# Shaping a nanobody against a BON domain-containing protein

The target is a BON domain-containing protein from Alphaproteobacteria.

Target sequence: MTVDETLQTNVLAELGCGPSVTAGHIGVTTKGGIVTLSGHVRNYMEKHAAERAAGRVKGVRTVVDQIEVRLPDHARRTDDESAATVVERLD

Starting nanobody, numbered sequentially along the chain: QVQLAESGGGLVQAGGSLRLSCAASGRKPILPGMGWFRQAPGKERDFVAGISVFGGSAYYADSVKGRFTITRDNYKNTLYLQMDSLKPEDTAVYYCKGGDGPYKEGIIRTVWGQGTLVTVSS

Computed backbone of the complex, before any changes:
């Protein structure tokens, strides 16, 4: 396996084995230590958790988080949709 | 599509032990990572433990550290949870979680088993 394939596999494993995403469809691409996350999750907390989980994987230099949040209309109080671009990283 | 089947649940007295198994089957039976979750009556499904297939890392919720051990047999495509020093608070339906998808294409989708009930009596 190439370095990029190994990195992708490790990111996939981290997303699969942890608490970060419990319902979702995540795409992972890797090139030169840059991990791009795509797909969708059900809320912003899962989006940020997935980004952080990917960032913990050894060899990841940068995470490009392109995950879309697809909400039930009434599910999140902080789901001010994309308007929350300056949301503090609360962990 | 990957299918997950849990087994090993049952009734046990506090202080006792159980070993849960989760057999993975389907077109791509080796998953990058797997984990255990549990759901007590009236509560949300909570993380218990997870393990990476390739990285070998194991993760545990604070409430089970030192009592539970997650392992995986890659030959059998089976995930295990050894539960020791069980407490009534551990009573729950335990679910196996995995990721499915064409990981060659970098895709992972969450897959759940049907659950196995663990009851710990005082």
């Amino acid at each position: 396996m190439t370095v990029d394939e190994t990195l992708q596999t490790n990111v996939l494993a981290e997303l699969g084995c942890g608490p970060s995403v419990t319902a979702g469809h995540i795409g992972v691409t890797t090139k030169g230590g840059i991990v791009t996350l795509s797909g969708h999750v059900r809320n912003y907390m899962e989006k940020h958790a997935a980004e952080r989980a990917a960032g913990r994987v050894k060899g990841v230099r940068t995470v490009v988080d392109q995950i879309e949040v697809r909400l039930p209309d009434h599910a999140r109080r902080t789901d001010d949709e994309s308007a929350a671009t300056v949301v503090e990283r609360l962990d | 599509q990957v299918q997950l089947a849990e087994s090993g649940g049952g009734l046990v007295q506090a202080g006792g032990s159980l070993r849960l198994s989760c057999a993975a089957s389907g077109r791509k039976p080796i998953l990058p990572g797997m984990g255990w979750f549990r759901q007590a009556p009236g509560k949300e499904r909570d993380f218990v433990a997870g393990i990476s297939v390739f990285g070998g890392s194991a993760y545990y919720a604070d409430s089970v550290k030192g009592r539970f051990t997650i392992t995986r047999d890659n030959y059998k495509n089976t995930l295990y949870l050894q539960m020791d020093s069980l407490k009534p608070e551990d009573t729950a339906v335990y679910y196996c979680k995995g990721g499915d998808g064409p990981y060659k294409e970098g895709i992972i989708r969450t897959v759940w088993g049907q659950g196995t009930l663990v009851t710990v009596s005082s």

All structures and effects on binding are computed, not measured, and may be mistaken.

## CDR3 and its neighboring loops

The first candidate combines G35→S, E105→I and I108→D, and it ranks worse than the starting design. Binder G35 and E105 only graze the target, but I108 lies against target L12 and I26 and forms a backbone hydrogen bond with I26. A charged aspartate probably suits that hydrophobic patch poorly, though the candidate has no reliable pose to confirm this.

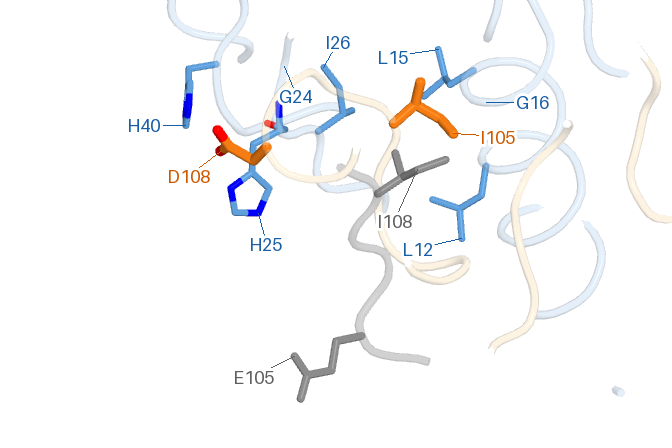
I108→D and E105→I are overlaid on the earlier pose near target L12, H25 and I26, with old side chains gray, new ones orange and target residues blue. Each close-up shows one of several predicted models, with close polar atoms joined by dashes; the text goes by what most predictions agree on, which may be fewer bonds.

Together, P32→Y, G50→R and Y59→M are predicted to diminish binding, and the placement is uncertain. In CDR1, binder P32 rests on target L12 and A13. In CDR2, G50 skims target C17, while Y59 covers C17 and hydrogen-bonds to target E14. Methionine lacks the hydroxyl for that bond, and the other changes add considerable bulk.

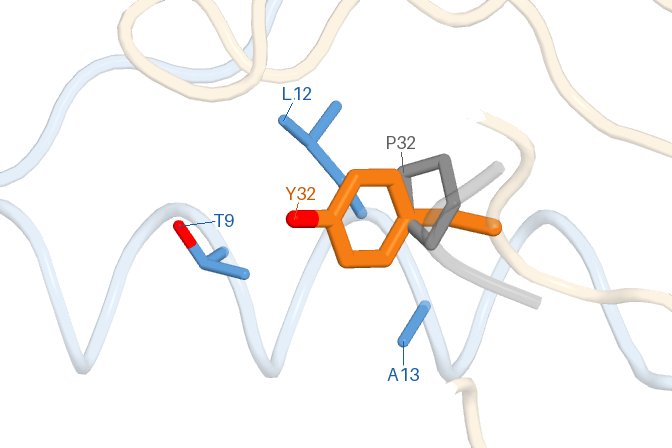
P32→Y is overlaid on the earlier pose beside target T9, L12 and A13.

Pairing G33→L with F54→N is expected to reduce affinity. Binder F54 has no consistent contact here, while G33 sits just off target A13, G16 and C17. Leucine may crowd that space, but no dependable pose emerges.

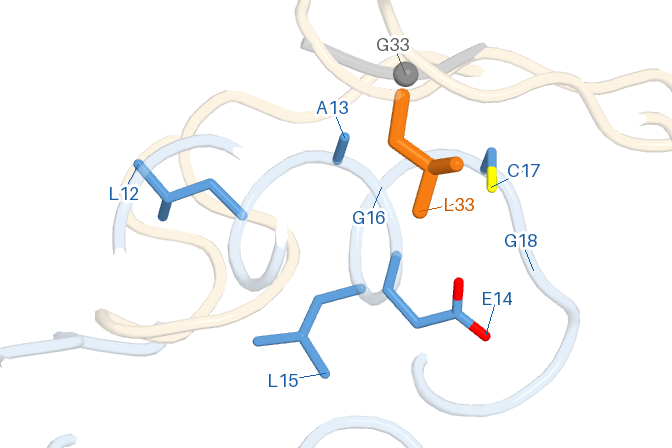
G33→L is overlaid on the earlier pose near target A13, G16 and C17.

T110→D, made alone, ranks worse. This CDR3 threonine leans on target T22 and makes a backbone hydrogen bond with target G24. The new arrangement is unresolved, but aspartate adds charge and lacks the β-branching that favors an extended backbone.

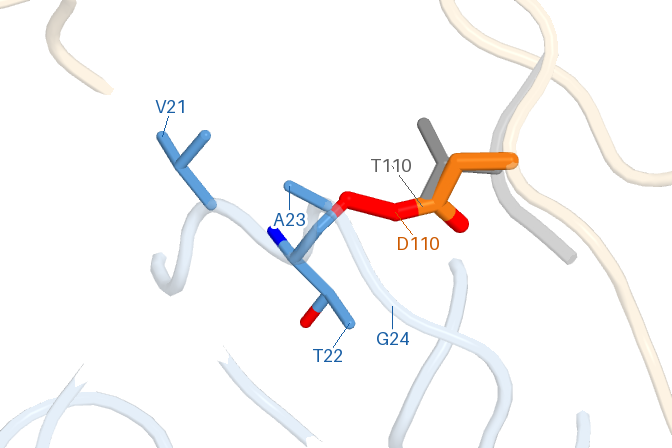
T110→D is shown beside target T22 and G24.

The combination of P32→L, E105→D and R109→K is expected to hurt. Binder P32 meets target L12 and A13, E105 brushes Q8 and V28, and R109 rests against H25. Every change preserves charge or hydrophobic character, yet the candidate finds no convincing pose, and the cause is unclear.

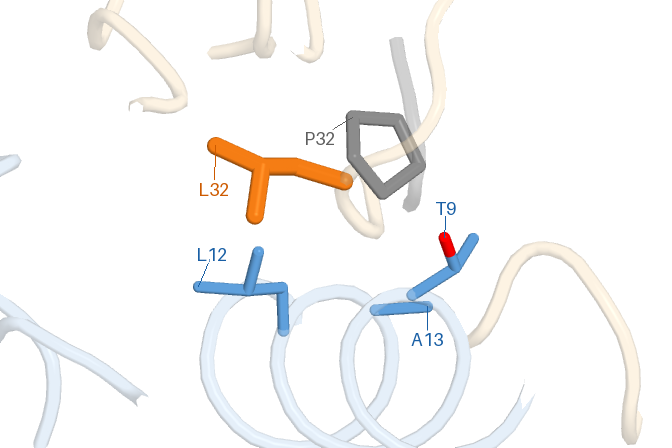
P32→L is shown beside target T9, L12 and A13.

G33→A on its own is predicted to diminish binding. It adds only a methyl group near target A13, G16 and C17, but the placement becomes uncertain. In this sequence, the loop may need glycine's small size or flexibility.

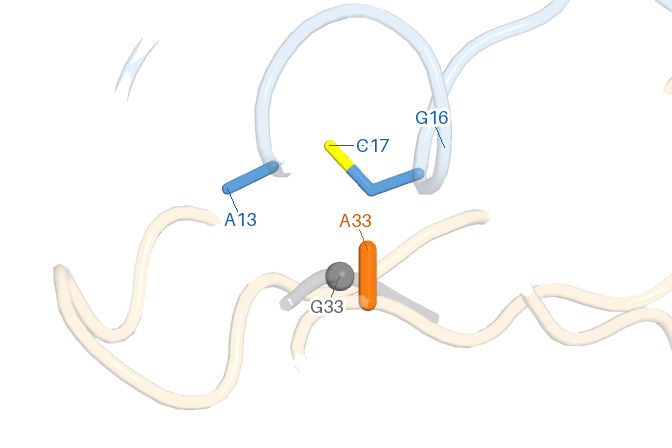
G33→A is shown near target A13, G16 and C17.

With T110→K, the candidate ranks worse and again lacks a trustworthy pose. Since both charges fare poorly beside target T22 and G24, threonine's compact, neutral shape is probably what suits this site. The starting sequence remains the working design.

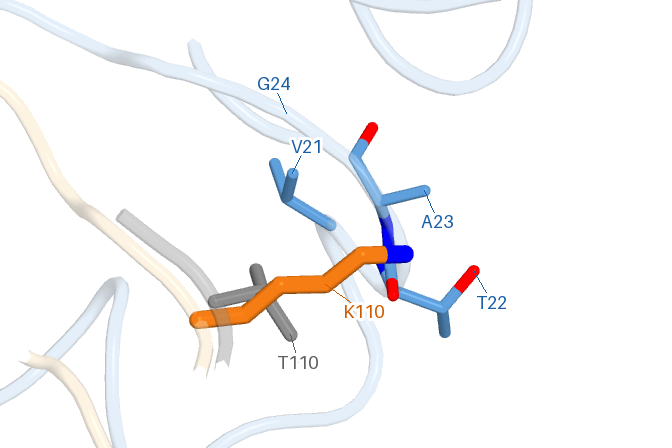
T110→K is overlaid on the earlier pose near target T22 and G24.

## The target's helical face and H25

Introducing S52→N and I107→R is predicted to boost binding. Binder S52 only grazes target A13 and C17, whereas the longer asparagine presses against A13 and hydrogen-bonds to E14. In CDR3, arginine trades isoleucine's contact with target H25 for a hydrogen bond to that residue's backbone. The added polar bonds plausibly help, though their effects cannot be separated.

The pose also shifts: binder F54 reaches target A13, framework F37 moves from target T22 to V21, and binder K97 exchanges backbone partners G18 and V21 for S20. Both changes enter the working design.

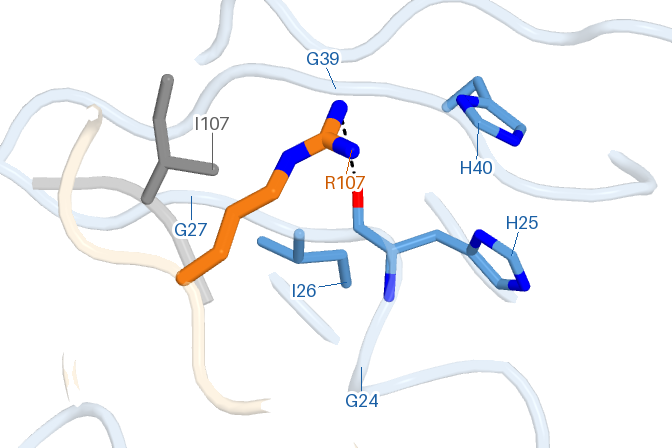
I107→R is shown near target G24, H25 and I26.

A candidate carrying G33→M, K97→S and G106→F ranks far worse, with no reliable pose. Serine is probably too short to replace binder K97's hydrogen bonds to the backbone of target G16 and S20. The other changes put large side chains where glycines approach the target, G33 near A13 and G106 in a backbone hydrogen bond with V28.

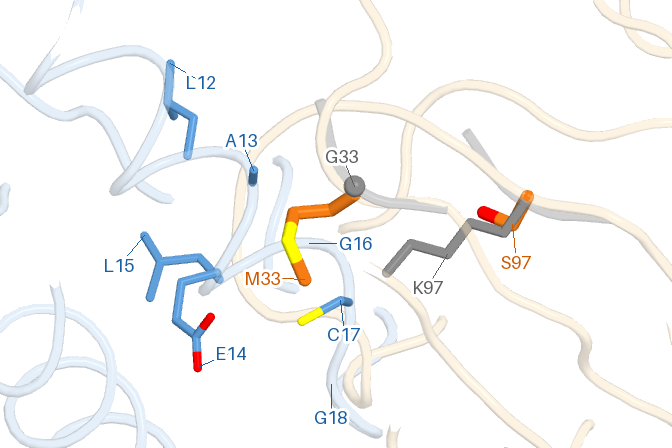
G33→M and K97→S are overlaid on the earlier pose near target A13, G16 and C17.

Combining P32→G, G33→T and F54→N is expected to reduce affinity sharply. Binder P32 contacts target A13, and F54 now covers T9 and A13. The changes remove hydrophobic surface facing this helix and put a branched side chain at the close-lying position 33. Either could matter, but the resulting geometry is uncertain.

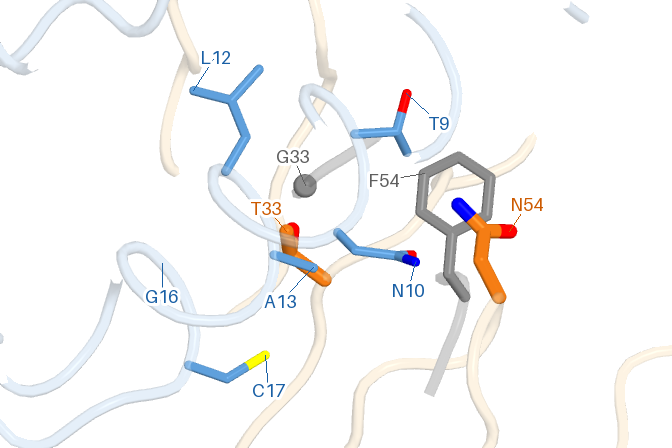
G33→T and F54→N are shown near target T9, A13 and C17.

I30→L leaves predicted binding about the same. The pose shifts, but neither side chain at this CDR1 position makes lasting contact with the target. The working design keeps isoleucine.

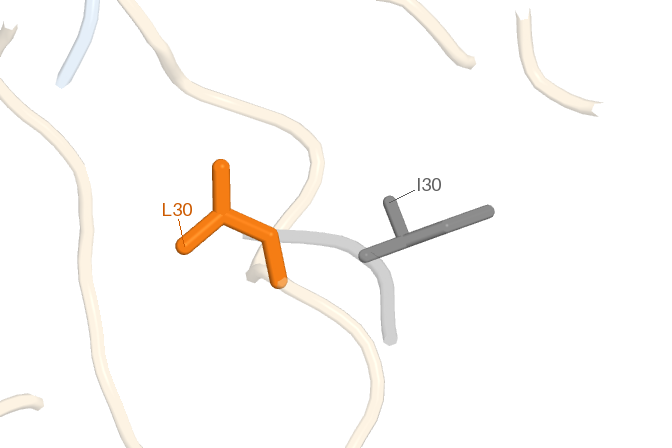
I30→L is shown with no target residue close enough to draw.

With G55→S, S57→R and I108→H, the candidate ranks about level with the working design. In CDR2, position 55 stays clear of the target and the new arginine just reaches target R56. The more polar histidine at 108 loosens the contact with target L12. As the pose moves, binder N52 gains a hydrogen bond to target N10 and K97 loses its bond to S20. Gains and losses may cancel, and the changes are not kept.

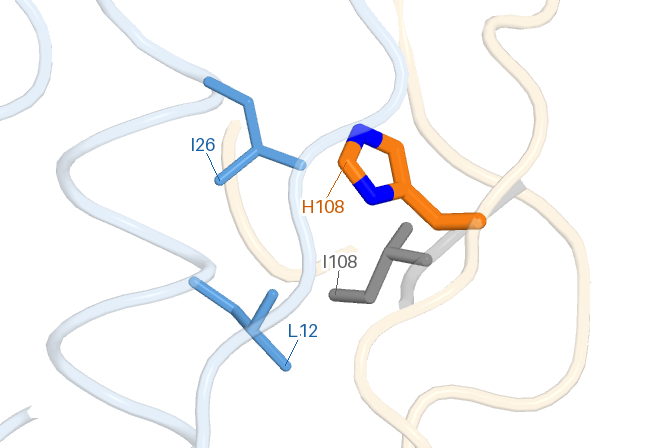
I108→H is shown beside target L12 and I26.

## The surface around target L12 and A13

G33→A together with Y103→R is expected to hurt. In a shifted pose, the alanine fits against target A13, G16 and C17, which glycine only skims. The CDR3 arginine forms a salt bridge with target D91, where tyrosine has no steady partner. Both contacts look favorable, so they do not explain the outcome.

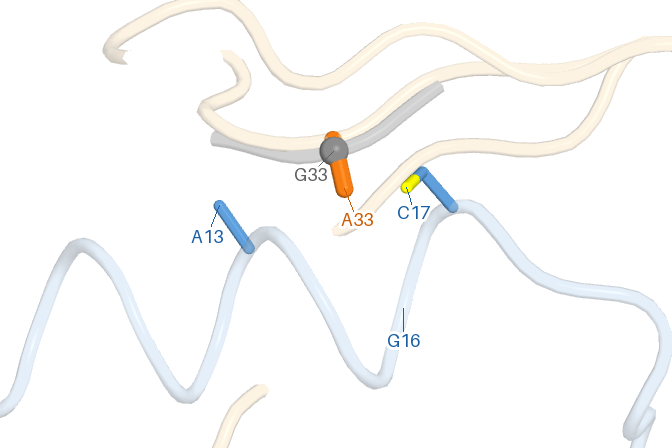
G33→A is shown near target A13, G16 and C17, with the old binder overlaid on the new pose.

The set K28→T, P32→I and V53→L is expected to enhance affinity. Binder positions 28 and 53 make no regular contact before or after, but I32 spans target L12 and A13, where proline reaches only A13. The pose adjusts, bringing binder Y103 onto target L12 and giving N52 a hydrogen bond to target N10.

Fuller hydrophobic coverage of the helix is a plausible reason, although no change is isolated and the similar P32→L belongs to an earlier candidate that ranks worse. All three changes join the working design.

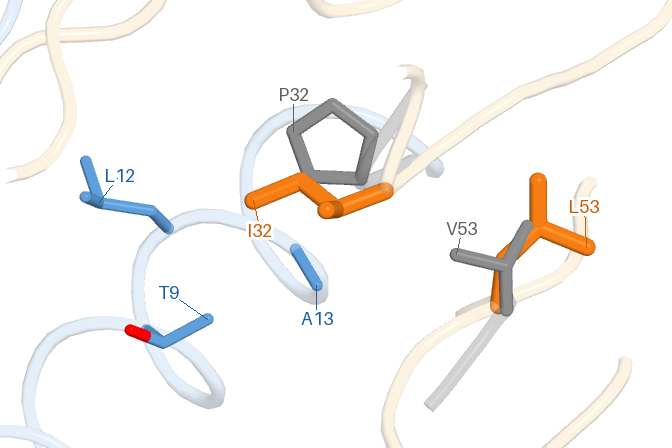
P32→I and V53→L are shown near target T9, L12 and A13, with the old binder overlaid on the new pose.

Making G50→H, G106→T and T110→K is predicted to diminish binding greatly, and no clear pose results. Binder T110 no longer has a steady contact, but G50 lies near target C17 and G106 still pairs with the backbone of V28. Side chains at either glycine could obstruct a close approach.

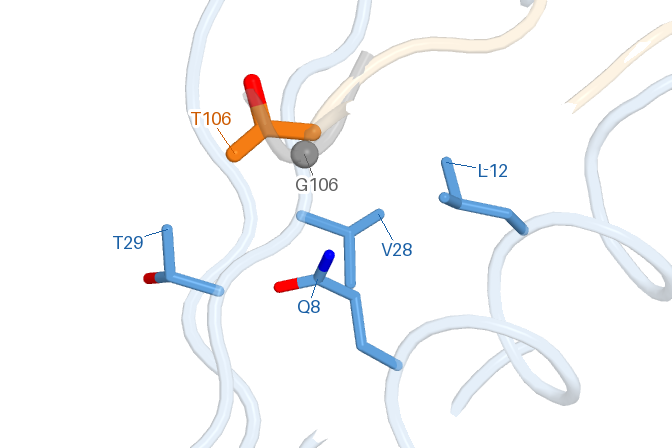
G106→T is shown near target Q8, L12 and V28.

M34→F, I51→Q and F54→G together rank far worse. Binder M34 lightly touches target G16 and C17, and I51 also skims C17. Both positions usually point into a nanobody's core, so changing them may disturb the loops. Glycine also removes the ring that now lies across target T6, T9 and N10. Without a reliable pose, these explanations remain tentative.

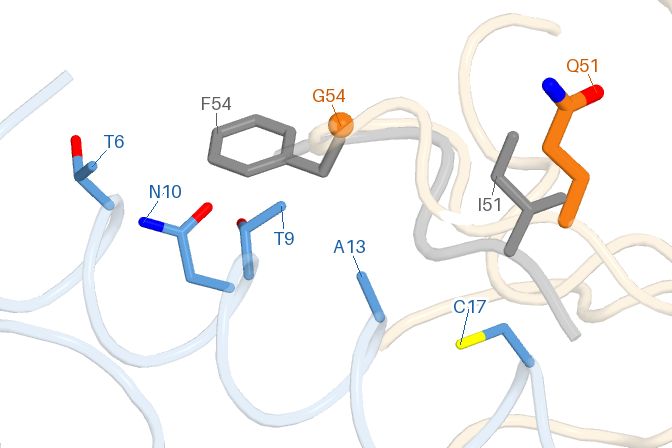
F54→G and I51→Q are shown near target T6, T9, N10 and C17.

G33→A, made alone in the current working design, is predicted to boost binding greatly. Alanine turns glycine's glancing approach to target A13, G16 and C17 into a snug contact. Binder P102 settles on target Q8 and L12, while Y103 leaves L12. The change is kept.

The same change ranks worse in the starting sequence, and also when paired with Y103→R. The methyl group therefore seems to help only in suitable surroundings, perhaps once N52 and I32 have repositioned the loops.

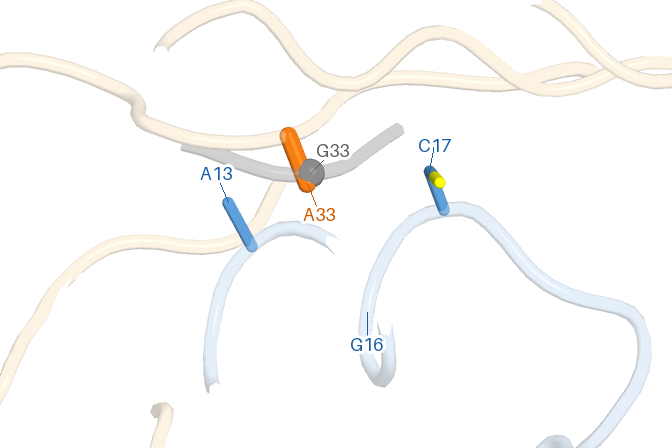
G33→A is shown beside target A13, G16 and C17.

## What the target favors

The best design carries K28→T, P32→I, G33→A, S52→N, V53→L and I107→R. It ranks far better than the start, and its interface is predicted with confidence.

Final sequence: QVQLAESGGGLVQAGGSLRLSCAASGRTPILIAMGWFRQAPGKERDFVAGINLFGGSAYYADSVKGRFTITRDNYKNTLYLQMDSLKPEDTAVYYCKGGDGPYKEGRIRTVWGQGTLVTVSS

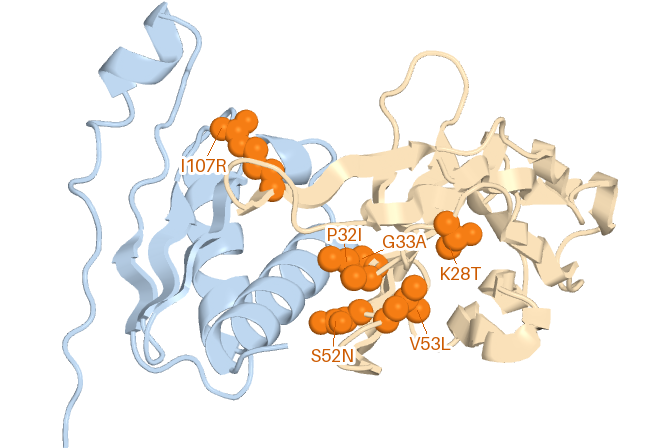
The whole final complex is shown with the target pale blue, the binder pale orange and side chains that differ from the start as orange spheres.

The predictions favor hydrophobic coverage of the target helix from T6 to C17, supplied by binder I32, F54, P102 and I108. Position 33 favors a small side chain, with alanine preferred only in the remodeled interface. Framework F37, F47 and W112 provide aromatic cover for the target loop from G18 to V21.

Hydrogen-bonding side chains complete the modelled fit. Binder N52 engages target N10 and E14, Y59 engages E14 and R56, and the long K97 reaches the backbone of G16 and S20. Binder R107 ends up resting against target H25, while G106 pairs with the backbone of V28.

The predictions argue against charge at binder position 110, at least in the starting pose. On weaker evidence from combined changes, they also discourage anything larger than alanine at 33, replacing G50 or G106, shortening K97, and removing the ring of F54.